Nanobody substitutions at a helical site on an HPt domain

The site posed a mixed chemical problem: its helices presented leucine, valine and tyrosine side chains, which favor burial, beside charged groups that need water or a polar partner. The target was an HPt domain-containing protein from Robiginitomaculaceae, and the binder was a nanobody. All structures and binding outcomes were computed, and none was measured.

Target sequence: MNTQAIDFEHLNTYLGGEVSLIAEVFGLFKNQVEMWSKMMNADADDDSWASVMHSLKGSARAVGAARLAGLCAHGEELVGASNSPIRRAAHIDEIRFEIDRALIEIGRWEYRQTLASMRSGA

Starting nanobody: QVQLQESGGGLVQAGGSLRLSCVASGRTLSNPNTVWFRQAPGKERKFVAAIILGRPFYAESVKGRFTISRDNAKNTVHLQMNSLKPEDTAVYYCHSLDLDTDEQYWGKGTQVTVSS

Numbering is sequential along each chain, without an antibody scheme. In the starting model, the binder's CDR2 lay against target Val25 and Leu28, its CDR3 against Tyr14 and Arg61, and its framework phenylalanines against Tyr14, Leu15 and Leu21. Each candidate was made from the best design so far and compared with it.

1. With L53D and D100H, predicted binding moved sharply downward, and no reliable pose emerged. CDR2 Leu53 had packed against target Leu28, Phe29, Gln32, Ser59 and Ala62, a largely nonpolar setting likely to penalize aspartate. CDR3 Asp100 had hydrogen-bonded through its backbone to target Arg61. The starting design was retained.

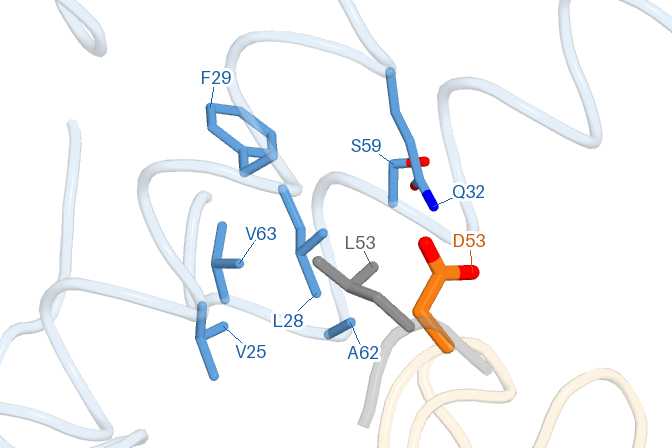
L53D overlaid on the earlier pose near target Leu28, Phe29 and Ala62, with the old side chain gray, the new one orange and target residues blue. The close-ups each come from a single predicted structure, whose polar contacts are dashed; the discussion ignores those that don't recur across predictions.

2. With L97F and D100Q introduced, predicted affinity fell, and the pose was uncertain. CDR3 Leu97 had rested on target Tyr14. Either the larger ring or the loss of negative charge near target Lys57 and Arg61 could have been responsible.

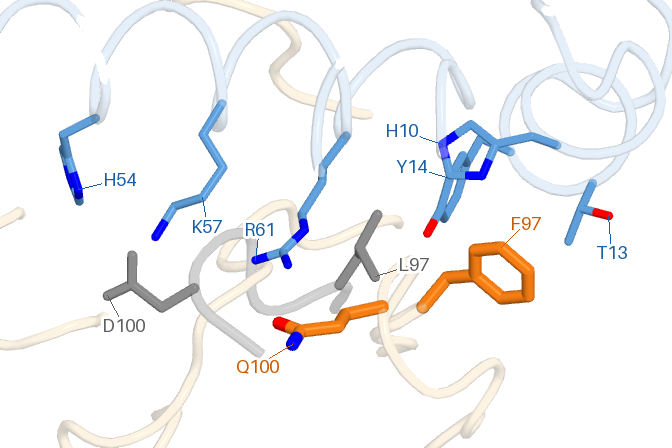
L97F and D100Q overlaid on the earlier pose near target Tyr14, Lys57 and Arg61.

3. The L97I and D100Q candidate was predicted to bind far more loosely, again without a dependable pose. The shared D100Q cast suspicion on removing the aspartate, although isoleucine's branching may also have fitted target Tyr14 poorly.

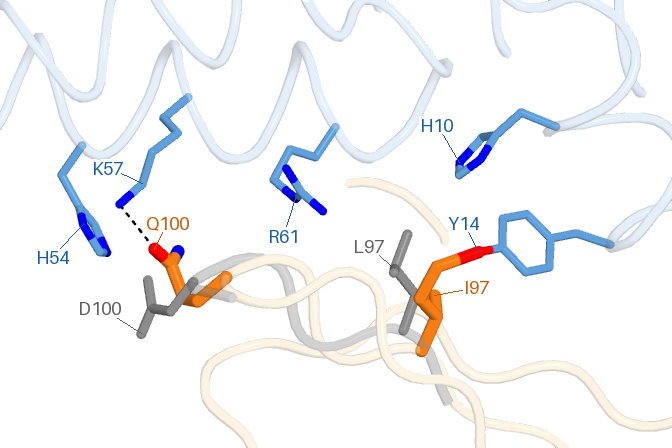
L97I and D100Q with target Tyr14, Lys57 and Arg61.

4. With P56T and D102G in place, predicted binding was stronger, and both were carried forward. CDR2 position 56 made no consistent contact before or after, while CDR3 Gly102 only grazed target Arg61, against which Asp102 had packed. Binder Phe37 shifted from target Tyr14 to Leu15 and Gly16, Phe47 moved from Leu15 to Glu18, and Phe57 left Val25. Altered loop flexibility may have let the binder reseat.

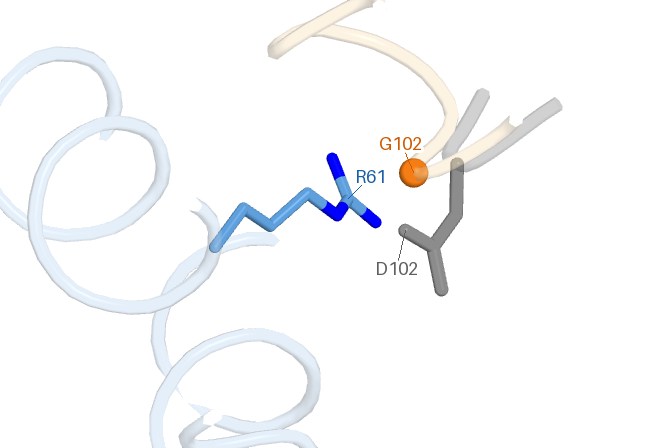
D102G beside target Arg61.

5. R55T and L99I appeared to hurt predicted binding. CDR2 Thr55 scarcely reached target Leu28, where the long arginine chain had packed. CDR3 Ile99 kept leucine's contact with target Gly58 and its backbone hydrogen bond to Arg61, but no longer packed against Arg61. Either loss could have mattered.

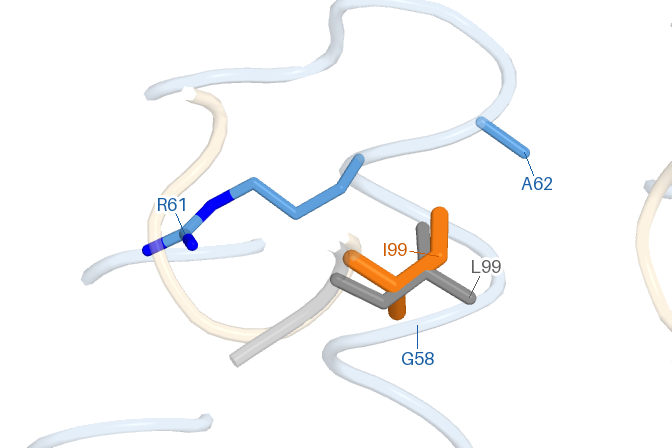
L99I with target Gly58, Arg61 and Ala62.

6. All told, the L97F and G102N candidate bound about equally in the model and was not adopted. Phe97 preserved leucine's contacts with target His10 and Tyr14, and both new side chains packed on Arg61. The ring was evidently tolerated here, but added contact brought no net benefit.

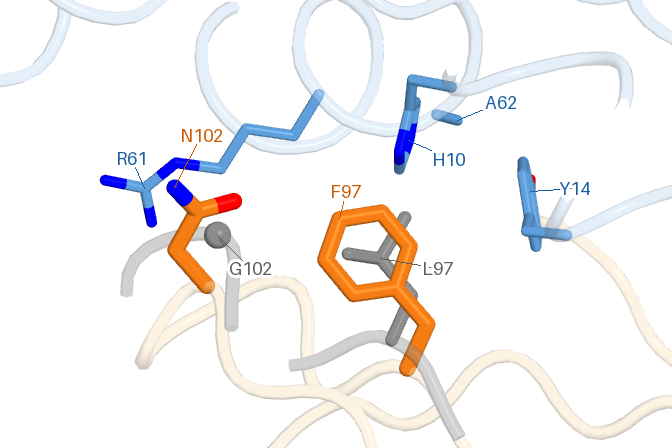
L97F and G102N with target His10, Tyr14 and Arg61.

7. After N33F and I52Y, modelled binding dropped steeply, leaving no trustworthy pose. CDR1 Asn33 had lightly touched target Tyr14 and Ala62, and CDR2 Ile52 had packed on Val25. The aromatic replacements may have overcrowded the interface.

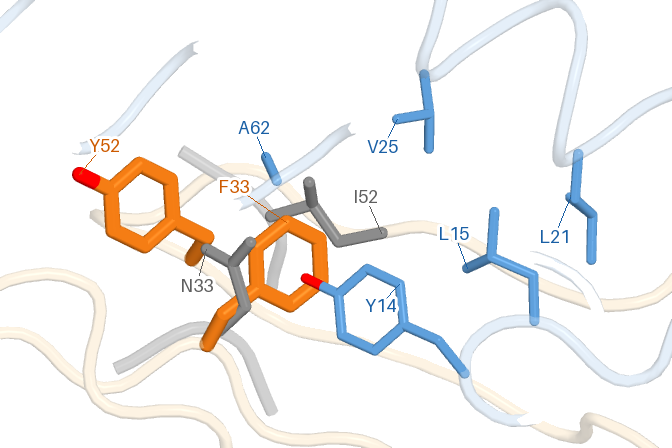
N33F and I52Y with target Tyr14, Val25 and Ala62.

8. With F57V and Q104D introduced, predicted affinity held steady, and neither was kept. CDR2 Val57 retained target Leu21 and Glu24 but lost Leu28, which binder Ile52 picked up. CDR3 Asp104 hydrogen-bonded to target His10, as glutamine had, and binder Asp100 gained a salt bridge to Lys57. Losses and gains may have cancelled.

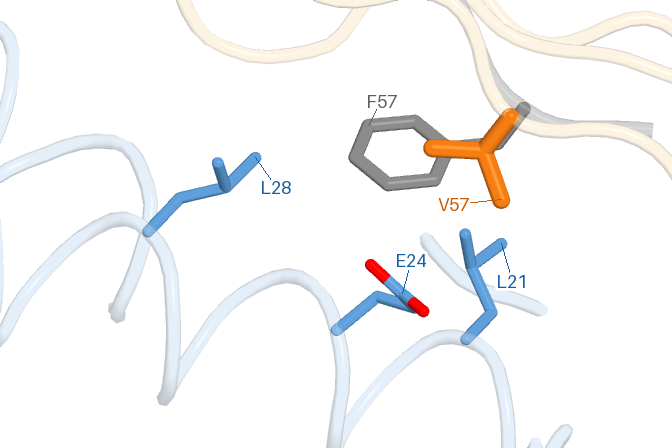
F57V with target Leu21, Glu24 and Leu28.

9. The L97Q and L99V candidate was probably looser, according to the model. Gln97 traded packing on target His10 and Tyr14 for contact with Arg61, including a hydrogen bond to its backbone. Val99 kept its backbone bond but lost its packing on target Gly58 and Arg61. Although binder Asp100 paired with Lys57, polar gains apparently did not replace the lost packing.

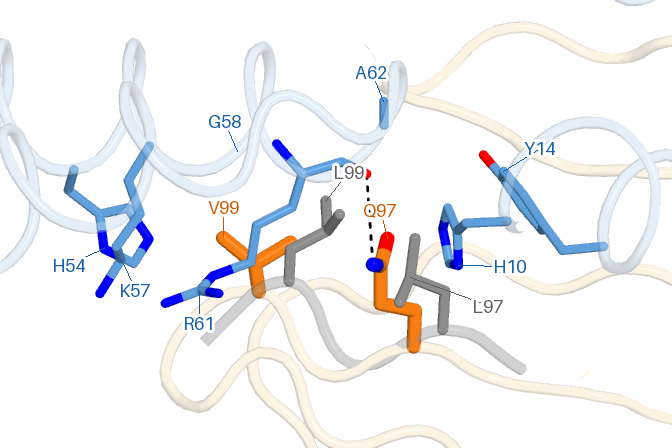
L97Q and L99V with target His10, Tyr14, Gly58 and Arg61.

10. With V35T and D100T in place, predicted binding was much weaker. CDR1 position 35 brushed target Tyr14 either way. Thr100 kept the backbone bond to target Arg61, added one to Lys57 and packed on His54, while binder Phe37 lost Leu15. Removing a negative charge beside basic residues plausibly outweighed the additions, though V35T may have contributed.

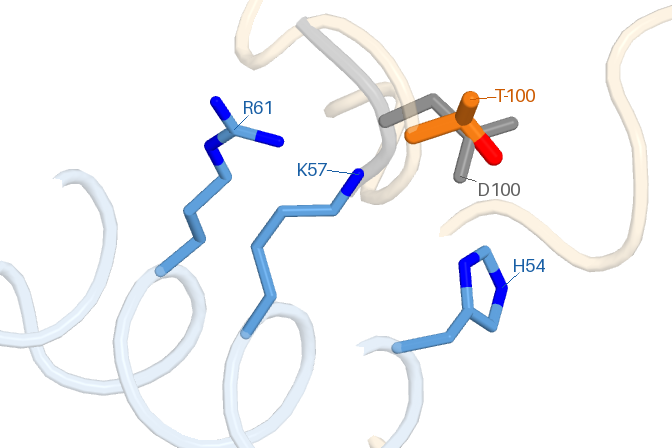
D100T with target His54, Lys57 and Arg61.

11. R55Y and L97M seemed detrimental to predicted binding. Tyr55 packed on target Leu28 much as arginine had, whereas Met97 kept Tyr14 but lost His10. Flexible methionine may have filled that space less well than leucine.

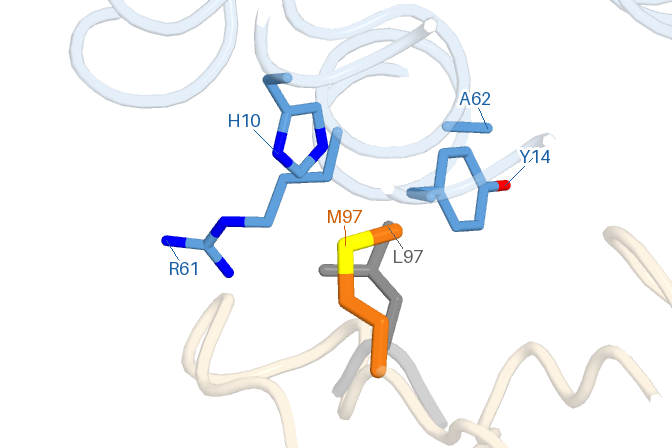
L97M with target His10 and Tyr14.

12. Overall, the I52Q and G102R candidate bound far more weakly in the model, and its placement was unresolved. Glutamine put a polar amide where isoleucine had met target Val25, and arginine brought positive charge near target Arg61. Both were plausible liabilities.

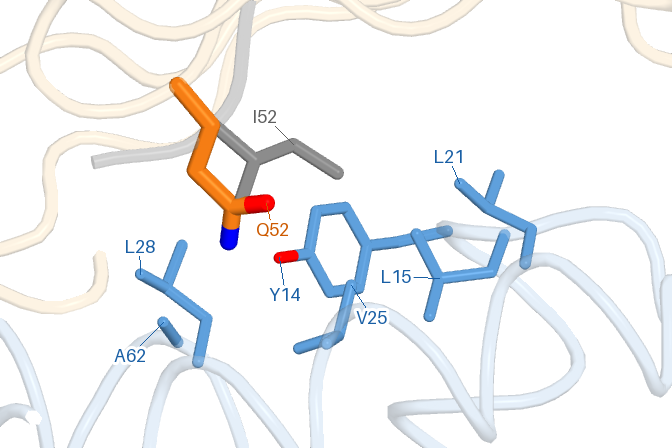
I52Q overlaid on the earlier pose near target Leu21, Val25 and Leu28.

13. Following R55V and F57A, computed binding moved downward. Val55 still packed on target Leu28, but Ala57 gave up the ring's contacts with Leu21 and Leu28 and hardly reached Glu24. A methyl group was probably too small to cover this helix face.

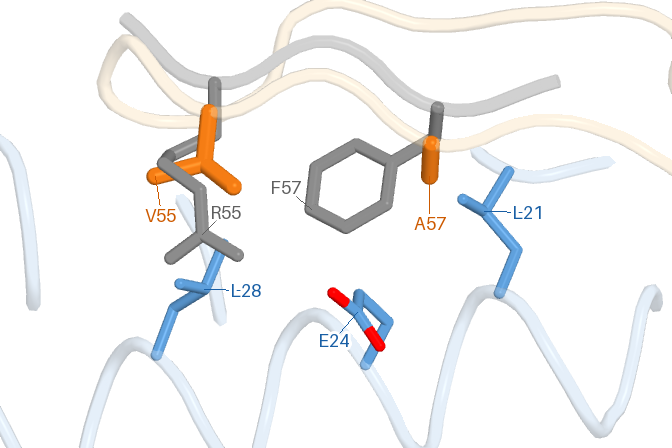
R55V and F57A with target Leu21, Glu24 and Leu28.

14. With N33M and I52V introduced, predicted affinity declined. Met33 turned light touches into packing on target Tyr14 and Ala62, with a backbone hydrogen bond to Tyr14, and Val52 added Leu28 to its Val25 contact. Binder Leu97 lost target His10, but the contacts otherwise did not explain the result.

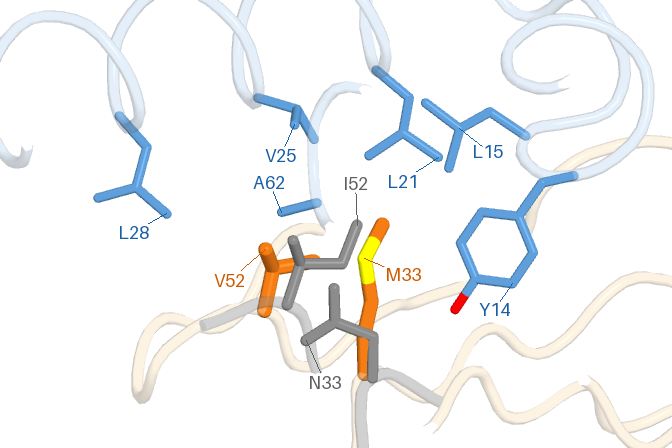
N33M and I52V with target Tyr14, Val25, Leu28 and Ala62.

15. The L97Y and L99D candidate was expected to be much looser. Tyr97 kept target His10 and Tyr14, packed on Arg61 and hydrogen-bonded to its backbone, and binder Asp100 paired with Lys57. Asp99, however, lost leucine's packing and backbone bond, only skimming target Lys57, Gly58 and Arg61. This position appeared to need a nonpolar side chain despite the nearby positive charges.

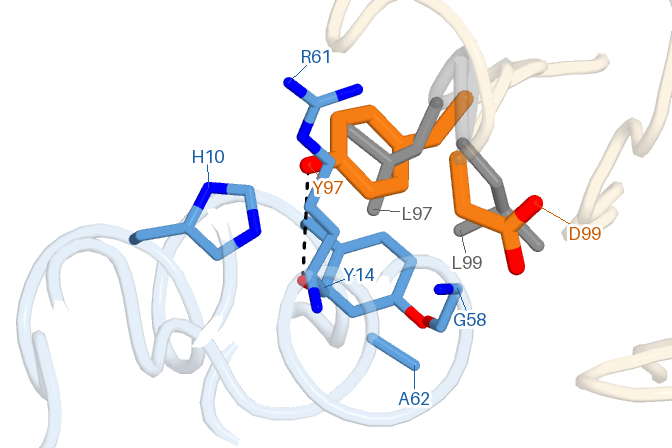
L97Y and L99D with target Tyr14, Gly58 and Arg61.

16. With L53R and Q104S in place, modelled binding was far weaker, and no credible pose was found. Arginine placed a bulky charge where leucine had packed on target Leu28, Ser59 and Ala62, suggesting that this spot disfavored charge of either sign. Serine may also have been too short to keep the hydrogen bond to target His10.

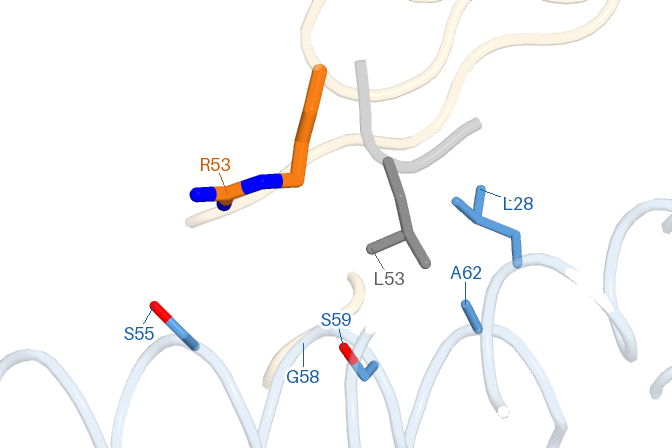
L53R overlaid on the earlier pose near target Leu28, Ser59 and Ala62.

17. L97V and L99F appeared to harm predicted binding severely. Val97 kept target Tyr14 but lost His10. Phe99 retained Gly58 and the backbone bond, but packed on target His54 and Lys57 instead of Arg61. Binder Leu53, Asp100 and Gln104 gained contacts with Gly58, Lys57 and the His10 backbone, respectively, which evidently did not compensate.

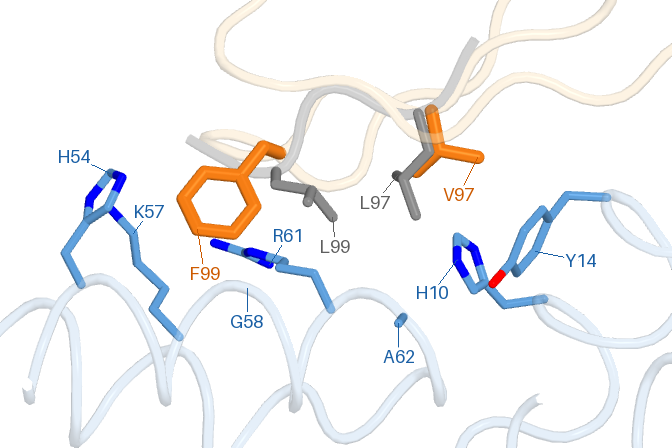
L97V and L99F with target Tyr14, His54, Lys57 and Arg61.

18. All told, the S30I and Q104D candidate bound more strongly in the model, and both substitutions were carried forward. CDR1 position 30 had no lasting contact in either form. Asp104 kept the hydrogen bond to target His10 and added packing there, while binder Asp100 formed the salt bridge to Lys57. A carboxylate suits a histidine partner, but Q104D had brought no net gain alongside F57V, so its share remained uncertain.

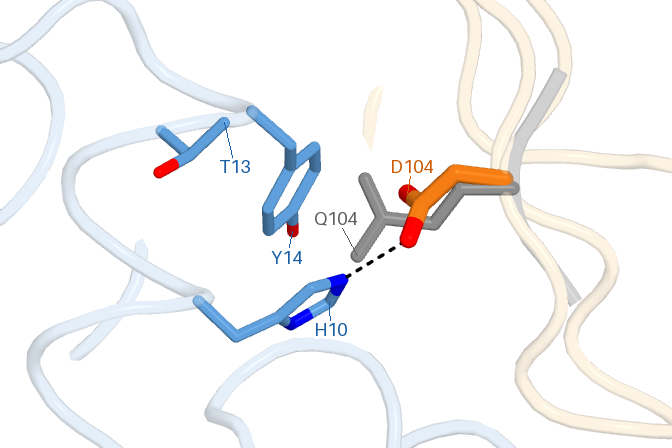
Q104D with target His10, Thr13 and Tyr14.

19. With L99V and G102A, predicted binding moved sharply downward, and both were discarded. Ala102 packed on target Arg61, which glycine had only grazed. Val99 kept the backbone bond but lost packing on target Gly58, Arg61 and Ala62, probably because it was too short.

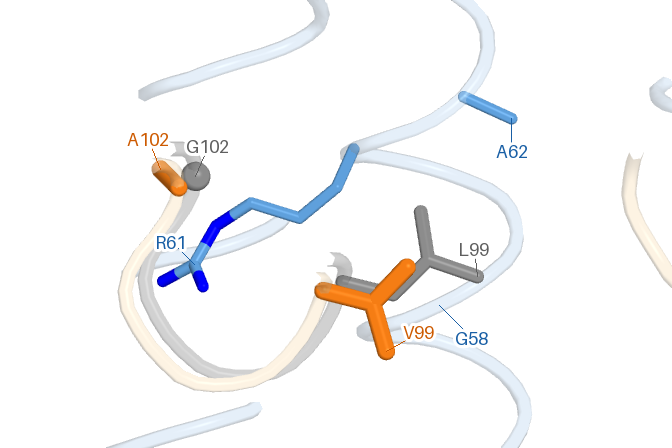
L99V and G102A with target Gly58, Arg61 and Ala62.

The best design overall was candidate 18, carrying S30I, P56T, D102G and Q104D. It had a confidently modelled interface and was predicted to bind far better than the start.

Final nanobody: QVQLQESGGGLVQAGGSLRLSCVASGRTLINPNTVWFRQAPGKERKFVAAIILGRTFYAESVKGRFTISRDNAKNTVHLQMNSLKPEDTAVYYCHSLDLDTGEDYWGKGTQVTVSS

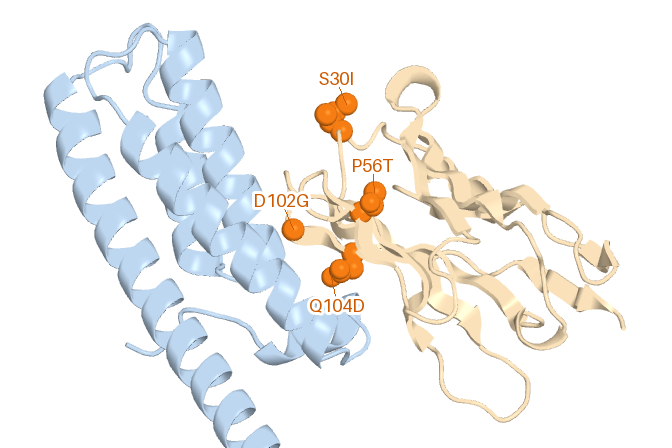
The final complex, with the target pale blue, the binder pale orange and side chains differing from the start as orange spheres.

Although paired substitutions left individual effects uncertain, the predictions favored a nonpolar core. Binder Ile52, Leu53 and Phe57 covered target Leu21, Val25, Leu28 and Ala62, flanked by Arg55 on Leu28 and framework Phe37 and Phe47 on Leu15 and Leu21. In CDR3, they favored leucine at 99 against target Gly58, Arg61 and Ala62, and leucine, or possibly phenylalanine, at 97 against His10 and Tyr14. Binder Asn33 and His95 also engaged Tyr14.

Around that core, the predictions favored aspartate at binder position 100 for target Lys57, aspartate at 104 for His10, and glycine at 102. They disfavored charge at 53 or 99, other shapes at 99, polar or aromatic residues at 52, alanine at 57 and replacement of Asp100. Extra polar contacts did not rescue candidates that gave up the leucine packing.